# Editing a minibinder against an Mrr domain protein

The starting design is an 83-residue minibinder of three helices. Its first and third helices lie against the target, a type IV restriction endonuclease Mrr domain-containing protein.

Target sequence: MKIIKSSRHQKIIGHFGEHLICNWLSRSGFEVTIVDHTGIDIIAYNPNTKQRLGIIVKSRTRNVGKEETTVNIFSYQKGKNDRQKLINACKAFNYEAWIIVYGETSKSADVYHTSLRNYEKKYRAREGKAIDDWGLRKKDKEKYAKDRNV

Starting design: SAERRRQEVIDLTEQMTGLLHELLQLITDDEARALPREVIGRLAELRSVAANGEDFREQERRFLEIARRFMREFRQALAEANQ

Predicted starting complex, target first:
């Protein structure tokens, strides 16, 4: 596939991807809106549970045979503070901070969602890393299957 | 509710079709345009079944499968174009 070089491409394909995530959330009972706001990609409301969510979406496309490659959640390199941006935006609008992780290959897609609180309590690495990530190994998926918060 | 979910599917399919028409104009190789046109076709099928009040779960599954393929190919082409 050959395409015209343009910065507009990344914005358009990004919006298309966010619509796919919104479709997935809608199948799960949420009312959803894509937002153009610092720190939040999607807002979601579940009328049955009354949950109000401020969501960041983290995605990675992987080659077949590389399905266990992690997805980055937060980087702290070079003074980055995307975690704090999410917290500040959610506090300002009274949303719960949530993360959606989307990992795909040509054969499959893995989608996970969890609160920032649950992520930090159960899955965040404690090694003083410059990057927080999400594991996609078989052992990681077995943990998620047992976690009602994922 | 089921009716709210149906209306959201109709709205999402309209918005995604518009984005695909924009993306089609950025693809310069005629053979590669077949894939996003197929995605548009699946969206049209999904929207029609949803609008008729029918069970659209199969059409939604088919759409998501082909849309994921298109996203990967387009992102790979974008990475190559930005080198």
């Amino acid at each position: 596939m050959k395409i015209i070089k343009s910065s507009r491409h990344q914005k358009i394909i990004g919006h298309f991807g966010e619509h796919l995530i919104c479709n997935w959330l809608s199948r799960s009972g949420f009312e959803v809106t894509i937002v153009d706001h610092t720190g939040i990609d999607i807002i979601a409301y579940n009328p049955n549970t009354k949950q109000r969510l401020g969501i960041i979406v983290k995605s990675r496309t992987r080659n077949v045979g590389k399905e266990e490659t992690t997805v980055n959640i937060f980087s702290y390199q070079k003074g980055k503070n995307d975690r704090q941006k999410l917290i500040n935006a959610c506090k300002a609008f009274n949303y719960e901070a949530w993360i959606i992780v989307y990992g795909e290959t040509s054969k499959s897609a893995d989608v996970y969602h969890t609160s920032l609180r649950n992520y930090e309590k159960k899955y965040r690495a404690r090694e003083g890393k410059a990057i927080d990530d999400w594991g996609l190994r078989k052992k990681d998926k077995e943990k998620y299957a047992k976690d009602r918060n994922v | 509710s089921a009716e709210r979910r149906r209306q959201e599917v109709i709205d999402l399919t309209e918005q995604m079709t518009g984005l695909l028409h924009e993306l089609l104009q950025l693809i310069t190789d005629d053979e590669a345009r077949a894939l996003p046109r197929e995605v548009i076709g699946r969206l049209a099928e999904l929207r029609s079944v949803a609008a008729n009040g029918e069970d659209f779960r199969e059409q939604e599954r088919r759409f998501l499968e082909i849309a994921r393929r298109f996203m990967r190919e387009f992102r790979q082409a974008l990475a190559e174009a930005n080198q």

Binder Leu12, Met16, Leu19 and Met71 pack along a target helix bearing Ile12, Ile13, Phe16 and His19, while binder Phe74 meets the target's N-terminus. All structures and binding effects here are computed estimates that await experimental confirmation. Each candidate is made from, and compared with, the best design so far, called the parent. Edited residues always belong to the binder.

## Glu73 to Asp, Phe74 to Ile

Introduced into helix 3, Asp73 and Ile74 are a predicted improvement for binding. Position 73 still only grazes target Met1. Isoleucine keeps the ring's packing on target Met1, Ile3 and Ile13 but loses His9, while binder Leu78 gains target Ile13. This repacking may help, though neither edit is tested alone. Both are carried forward.

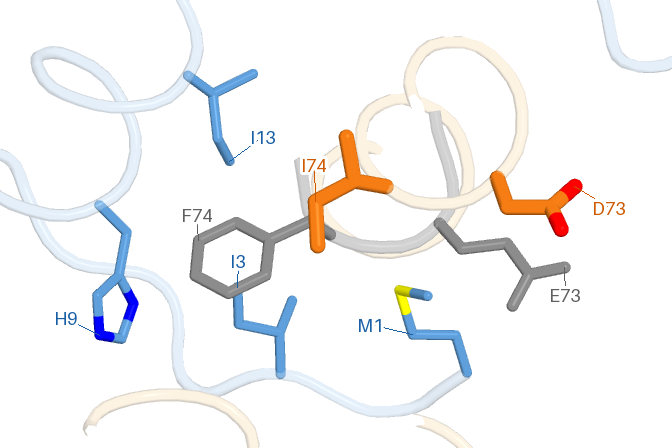
Phe74 to Ile and Glu73 to Asp near target Met1, Ile3, His9 and Ile13, with old side chains gray, new ones orange and target residues blue. Here and below, any dashes link polar atoms that lie close in one sampled model; the text counts only contacts that most of the models share.

## Leu23 to Glu, Ala67 to Val, Ala81 to Tyr

The computed outcome of Glu23, Val67 and Tyr81 is a large loss of binding. No reliable pose emerges, and the parent stays. Glutamate may bring charge too near target Ile12 and Ile13, or the larger replacements for alanine may crowd target Leu20 and Lys5.

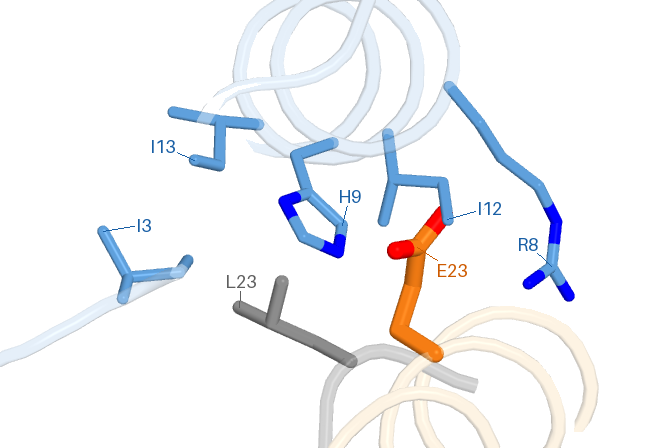
Leu23 to Glu, overlaid on the parent's pose near target Ile12 and Ile13.

## Arg4 to Ile, Arg5 to Asp, Asp29 to Gly

With Ile4, Asp5 and Gly29, the interface is expected to become much weaker, so the parent stands. The binder cannot be placed with confidence. Removing Arg4's salt bridge to target Glu31 and Arg5's packing on target Ser26 and Arg27 plausibly contributes; Asp29 only skims target Lys2.

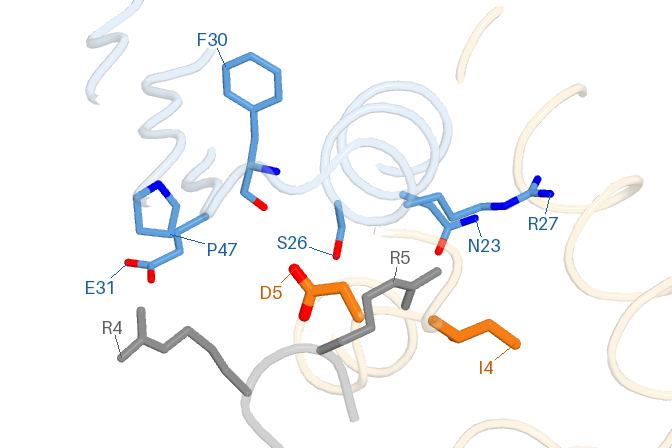
Arg4 to Ile and Arg5 to Asp, overlaid on the parent's pose near target Ser26, Arg27 and Glu31.

## Ile74 to Phe, Asn82 to Asp

For Phe74 with Asp82, the predicted effect on binding is neutral. The ring regains target His9, but binder Leu78 loses target Ile13. Asp82 exchanges a hydrogen bond to target Lys5 for a salt bridge. These appear to be even trades, and the parent is kept.

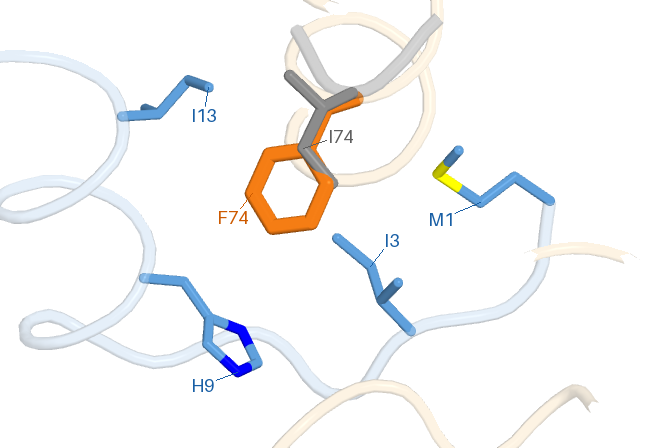
Ile74 to Phe among target Met1, Ile3, His9 and Ile13.

## Leu12 to Ser, Val39 to Tyr

Introduced together, Ser12 and Tyr39 are a major setback for predicted binding and are dropped. The pose is uncertain. Small, polar serine probably cannot replace leucine against target His19, Cys22 and Asn23, and tyrosine may crowd target Phe16, which valine only brushes.

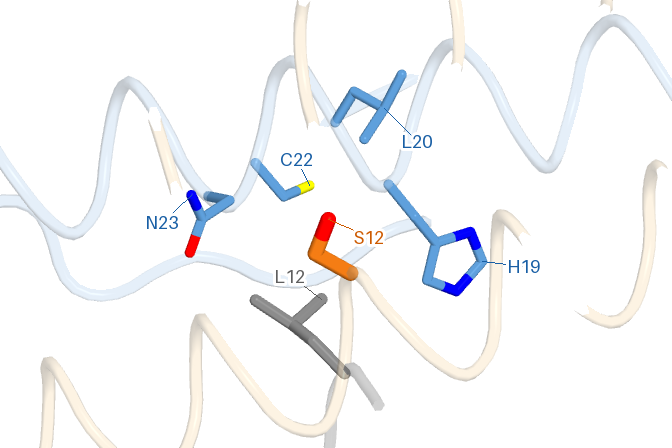
Leu12 to Ser, overlaid on the parent's pose near target His19, Cys22 and Asn23.

## Gln15 to Gly, Asn52 to Ala

The modelled outcome of Gly15 and Ala52 is a large gain in binding. Glycine gives up glutamine's hydrogen bond and most of its packing with target His19, and position 52 has no lasting target contact in either form. The contacts do not explain the gain. This candidate becomes the parent.

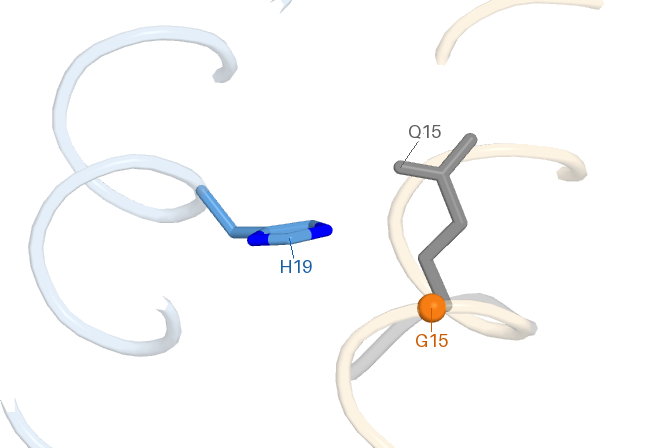
Gln15 to Gly beside target His19.

## Met16 to Ile, Asn82 to Glu

With Ile16 and Glu82, the predicted interface becomes far weaker, and neither edit is kept. There is no dependable pose. Branched isoleucine may fit poorly where flexible methionine lies against target Phe16 and His19, although Glu82 could also disturb the contact with target Lys5.

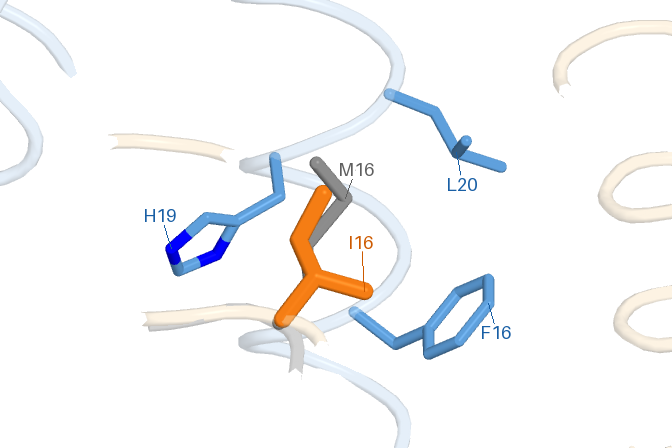
Met16 to Ile beside target Phe16, His19 and Leu20.

## Leu12 to Thr, Leu20 to Phe

For Thr12 with Phe20, the computed effect on binding is strongly unfavorable. The pose is unresolved, and the parent remains. Threonine, like serine, may be too short and polar to cover target Cys22 and its neighbors, while a ring at position 20 may crowd target Phe16.

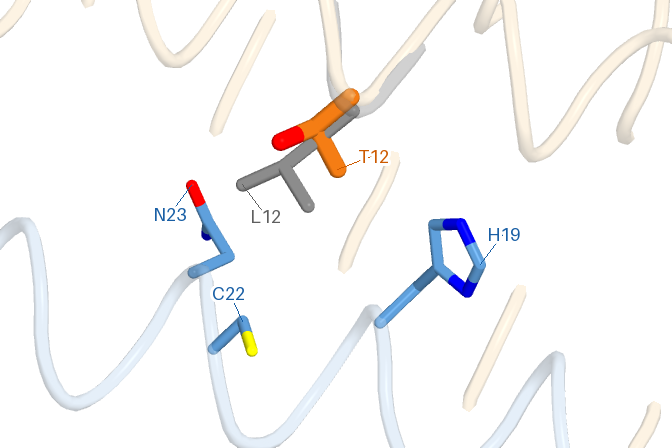
Leu12 to Thr, overlaid on the parent's pose near target His19, Cys22 and Asn23.

## Met16 to Leu, Glu22 to Asp, Phe70 to Met

Introduced into this binder, Leu16, Asp22 and Met70 are a severe predicted setback for binding and are discarded. No trustworthy pose results. In the parent, Met16 and Phe70 both rest on target Phe16, whereas Glu22 hardly reaches the target. The edits are conservative, suggesting that shape matters here as well as hydrophobicity.

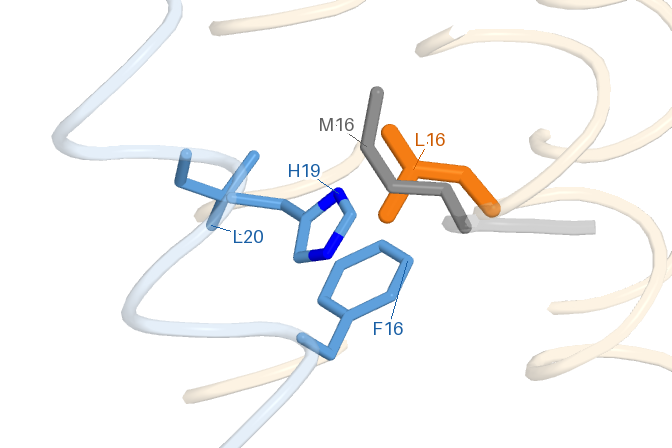
Met16 to Leu beside target Phe16, His19 and Leu20.

## Asp11 to Arg, Asp73 to Glu, Ile74 to Phe

The expected outcome of Arg11, Glu73 and Phe74 is a gain in binding. Where aspartate has no steady partner, the longer arginine hydrogen-bonds to the backbone of target Val32. Positions 73 and 74 regain their starting residues with little change in contacts, and binder Val39, Phe63 and Ala67 close onto target Phe16. The credit cannot be apportioned, and all three edits pass into the new parent.

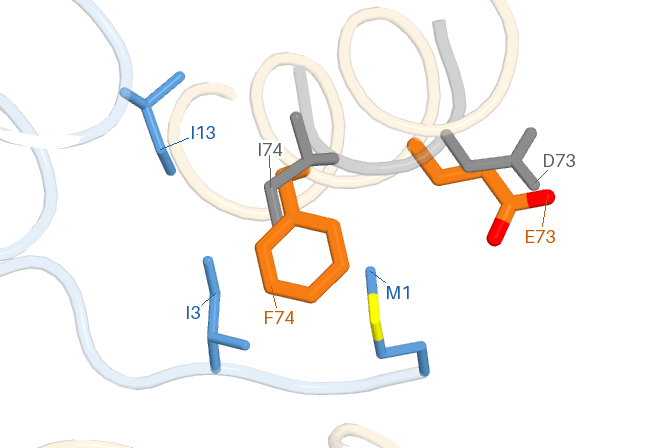
Ile74 to Phe and Asp73 to Glu near target Met1, Ile3 and Ile13.

## Gly15 to Thr, Phe70 to Trp, Arg75 to Ser

With Thr15, Trp70 and Ser75, the modelled interface becomes much weaker. The parent's Arg75 hydrogen-bonds to target Ser59 and Thr61, forms a salt bridge with target Glu104, and packs against target Ile13, Thr61 and Tyr102. Serine retains only the Thr61 packing. Thr15 and Trp70 add packing, yet binder Glu8 and Arg11 lose their bonds to target Val32, so added bulk may also be responsible. The parent stays.

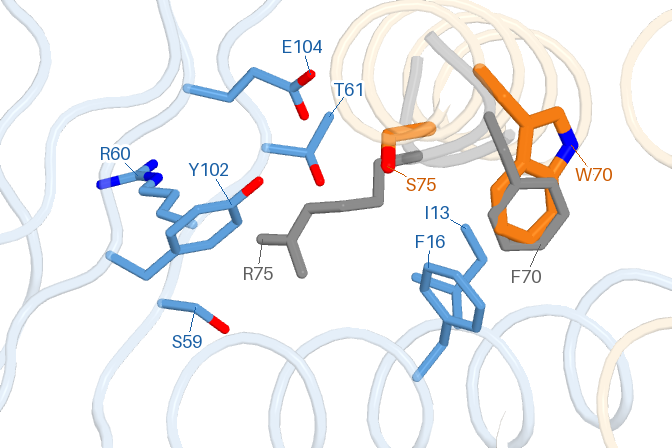
Arg75 to Ser and Phe70 to Trp with target Phe16, Ser59, Thr61 and Glu104.

## Ala51 to Met, Asn82 to Asp

For Met51 with Asp82, the predicted effect on binding is neutral, leaving the parent in place. Position 51 never steadily engages the target. Asp82 again pairs with target Lys5, while binder Arg72 loses its hydrogen bond to target Ser106. A salt bridge need not outperform the hydrogen bond it replaces.

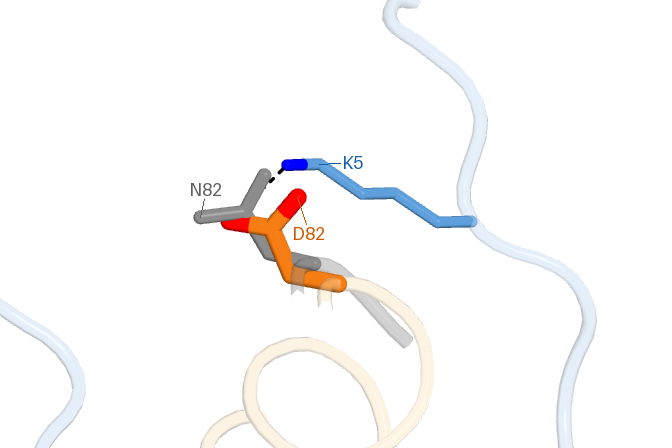
Asn82 to Asp beside target Lys5.

## Glu8 to Gln, Arg75 to Gln, Asn82 to Asp

Introduced together, Gln8, Gln75 and Asp82 are a neutral change for computed binding and are not adopted. Gln75 keeps only packing on target Tyr102. Gln8 adds a hydrogen bond to the backbone of target Phe30, and Asp82 pairs with target Lys5. Either these gains compensate or Arg75's network matters less than it appears to.

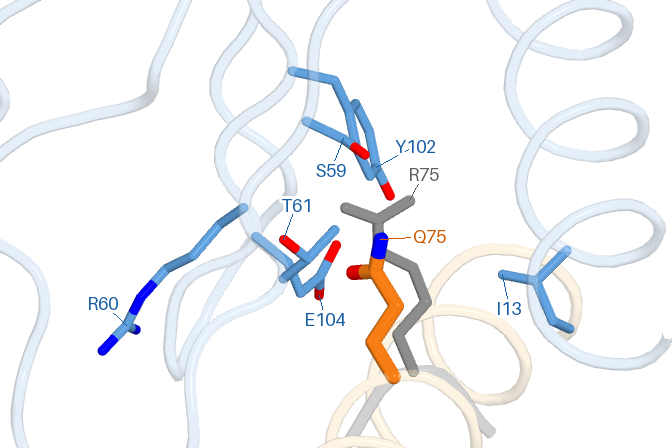
Arg75 to Gln near target Ser59, Thr61, Tyr102 and Glu104.

## Leu20 to Lys, Phe74 to Gln

The predicted outcome of Lys20 and Gln74 is a steep loss of binding, so the parent stands. No convincing pose is found. Charge beside target Phe16 and an amide among target Met1, Ile3 and Ile13 are probably costly, since buried polar groups shed water and need partners in return.

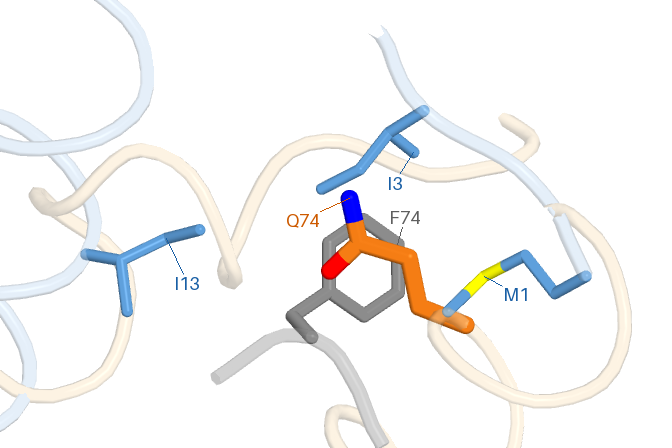
Phe74 to Gln, overlaid on the parent's pose near target Met1, Ile3 and Ile13.

## Leu26 to Met, Phe70 to Ala

With Met26 and Ala70, the interface is expected to weaken. Met26 adds packing on target Ile12 and a backbone hydrogen bond with target Ile4. However, target Phe16 loses contact with binder positions 39, 63, 67 and 70, which probably outweighs those gains. Neither edit is kept.

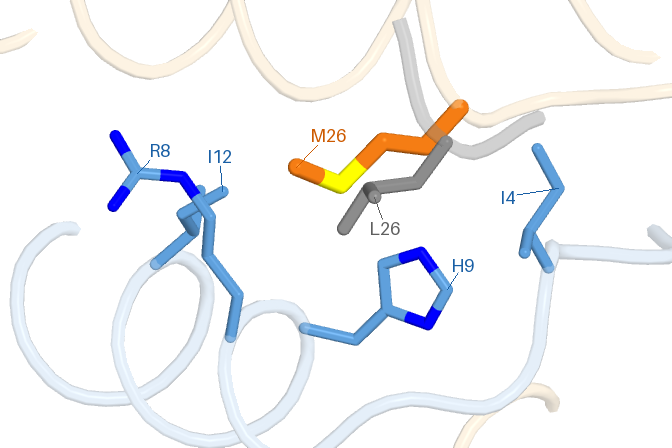
Leu26 to Met near target Ile4, Arg8, His9 and Ile12.

## Arg4 to Glu, Glu73 to Val, Leu78 to Phe

For Glu4, Val73 and Phe78, the modelled effect on binding is unfavorable. Glu4 puts a like charge beside target Glu31 in place of a salt bridge, and Phe78 loses leucine's packing on target Ile3 and Ile13. Val73's closer contact with target Met1 apparently cannot compensate. The parent is retained.

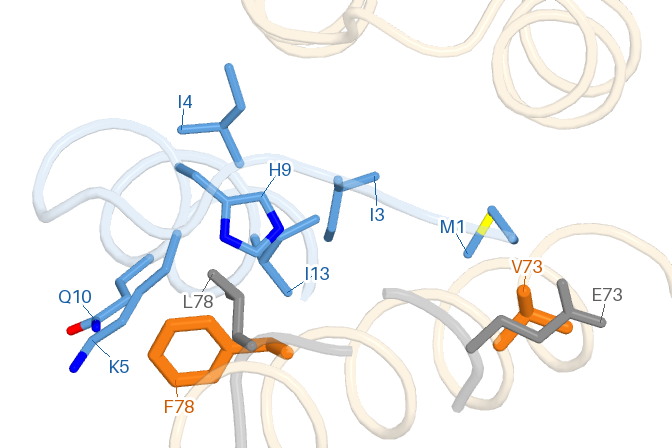
Leu78 to Phe and Glu73 to Val near target Met1, Ile3, His9 and Ile13.

## The final design

The best design overall is the last parent: SAERRRQEVIRLTEGMTGLLHELLQLITDDEARALPREVIGRLAELRSVAAAGEDFREQERRFLEIARRFMREFRQALAEANQ

It differs from the start by Asp11 to Arg, Gln15 to Gly and Asn52 to Ala. Its predicted binding is far better, and its interface is modelled with confidence.

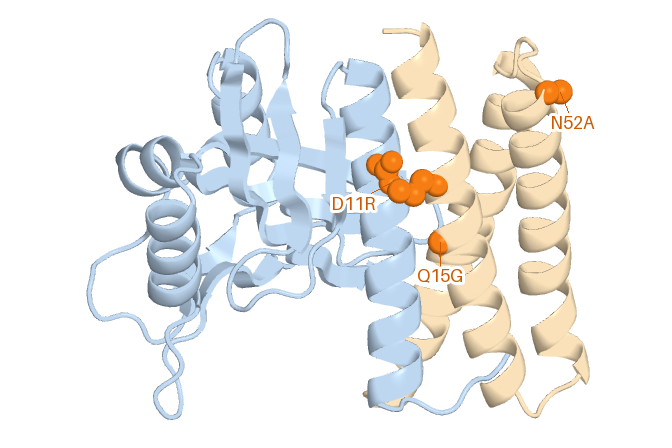
The final complex, with the target pale blue, the binder pale orange and side chains that differ from the start as orange spheres.

## What this target wants from a binder

The predictions favor a close hydrophobic fit around target Phe16, supplied by binder Met16, Leu19, Leu20, Phe70 and Met71, with Leu12 farther along the target helix. Near the target's N-terminus, they favor binder Leu78 and either Phe or Ile at 74.

At the polar edges, they favor binder Arg4 opposite target Glu31, and hydrogen-bonding side chains at 8 and 11. Binder position 82 accepts Asn or Asp, and Arg75, though well connected, can give way to Gln alongside other edits. Gly15 and Ala52 are favored as a pair, for unclear reasons.

Because every candidate combines edits, individual preferences remain inferences. The predictions argue against polar residues in the hydrophobic patches, acidic residues at binder positions 4 and 5, and even conservative reshaping of the side chains around target Phe16.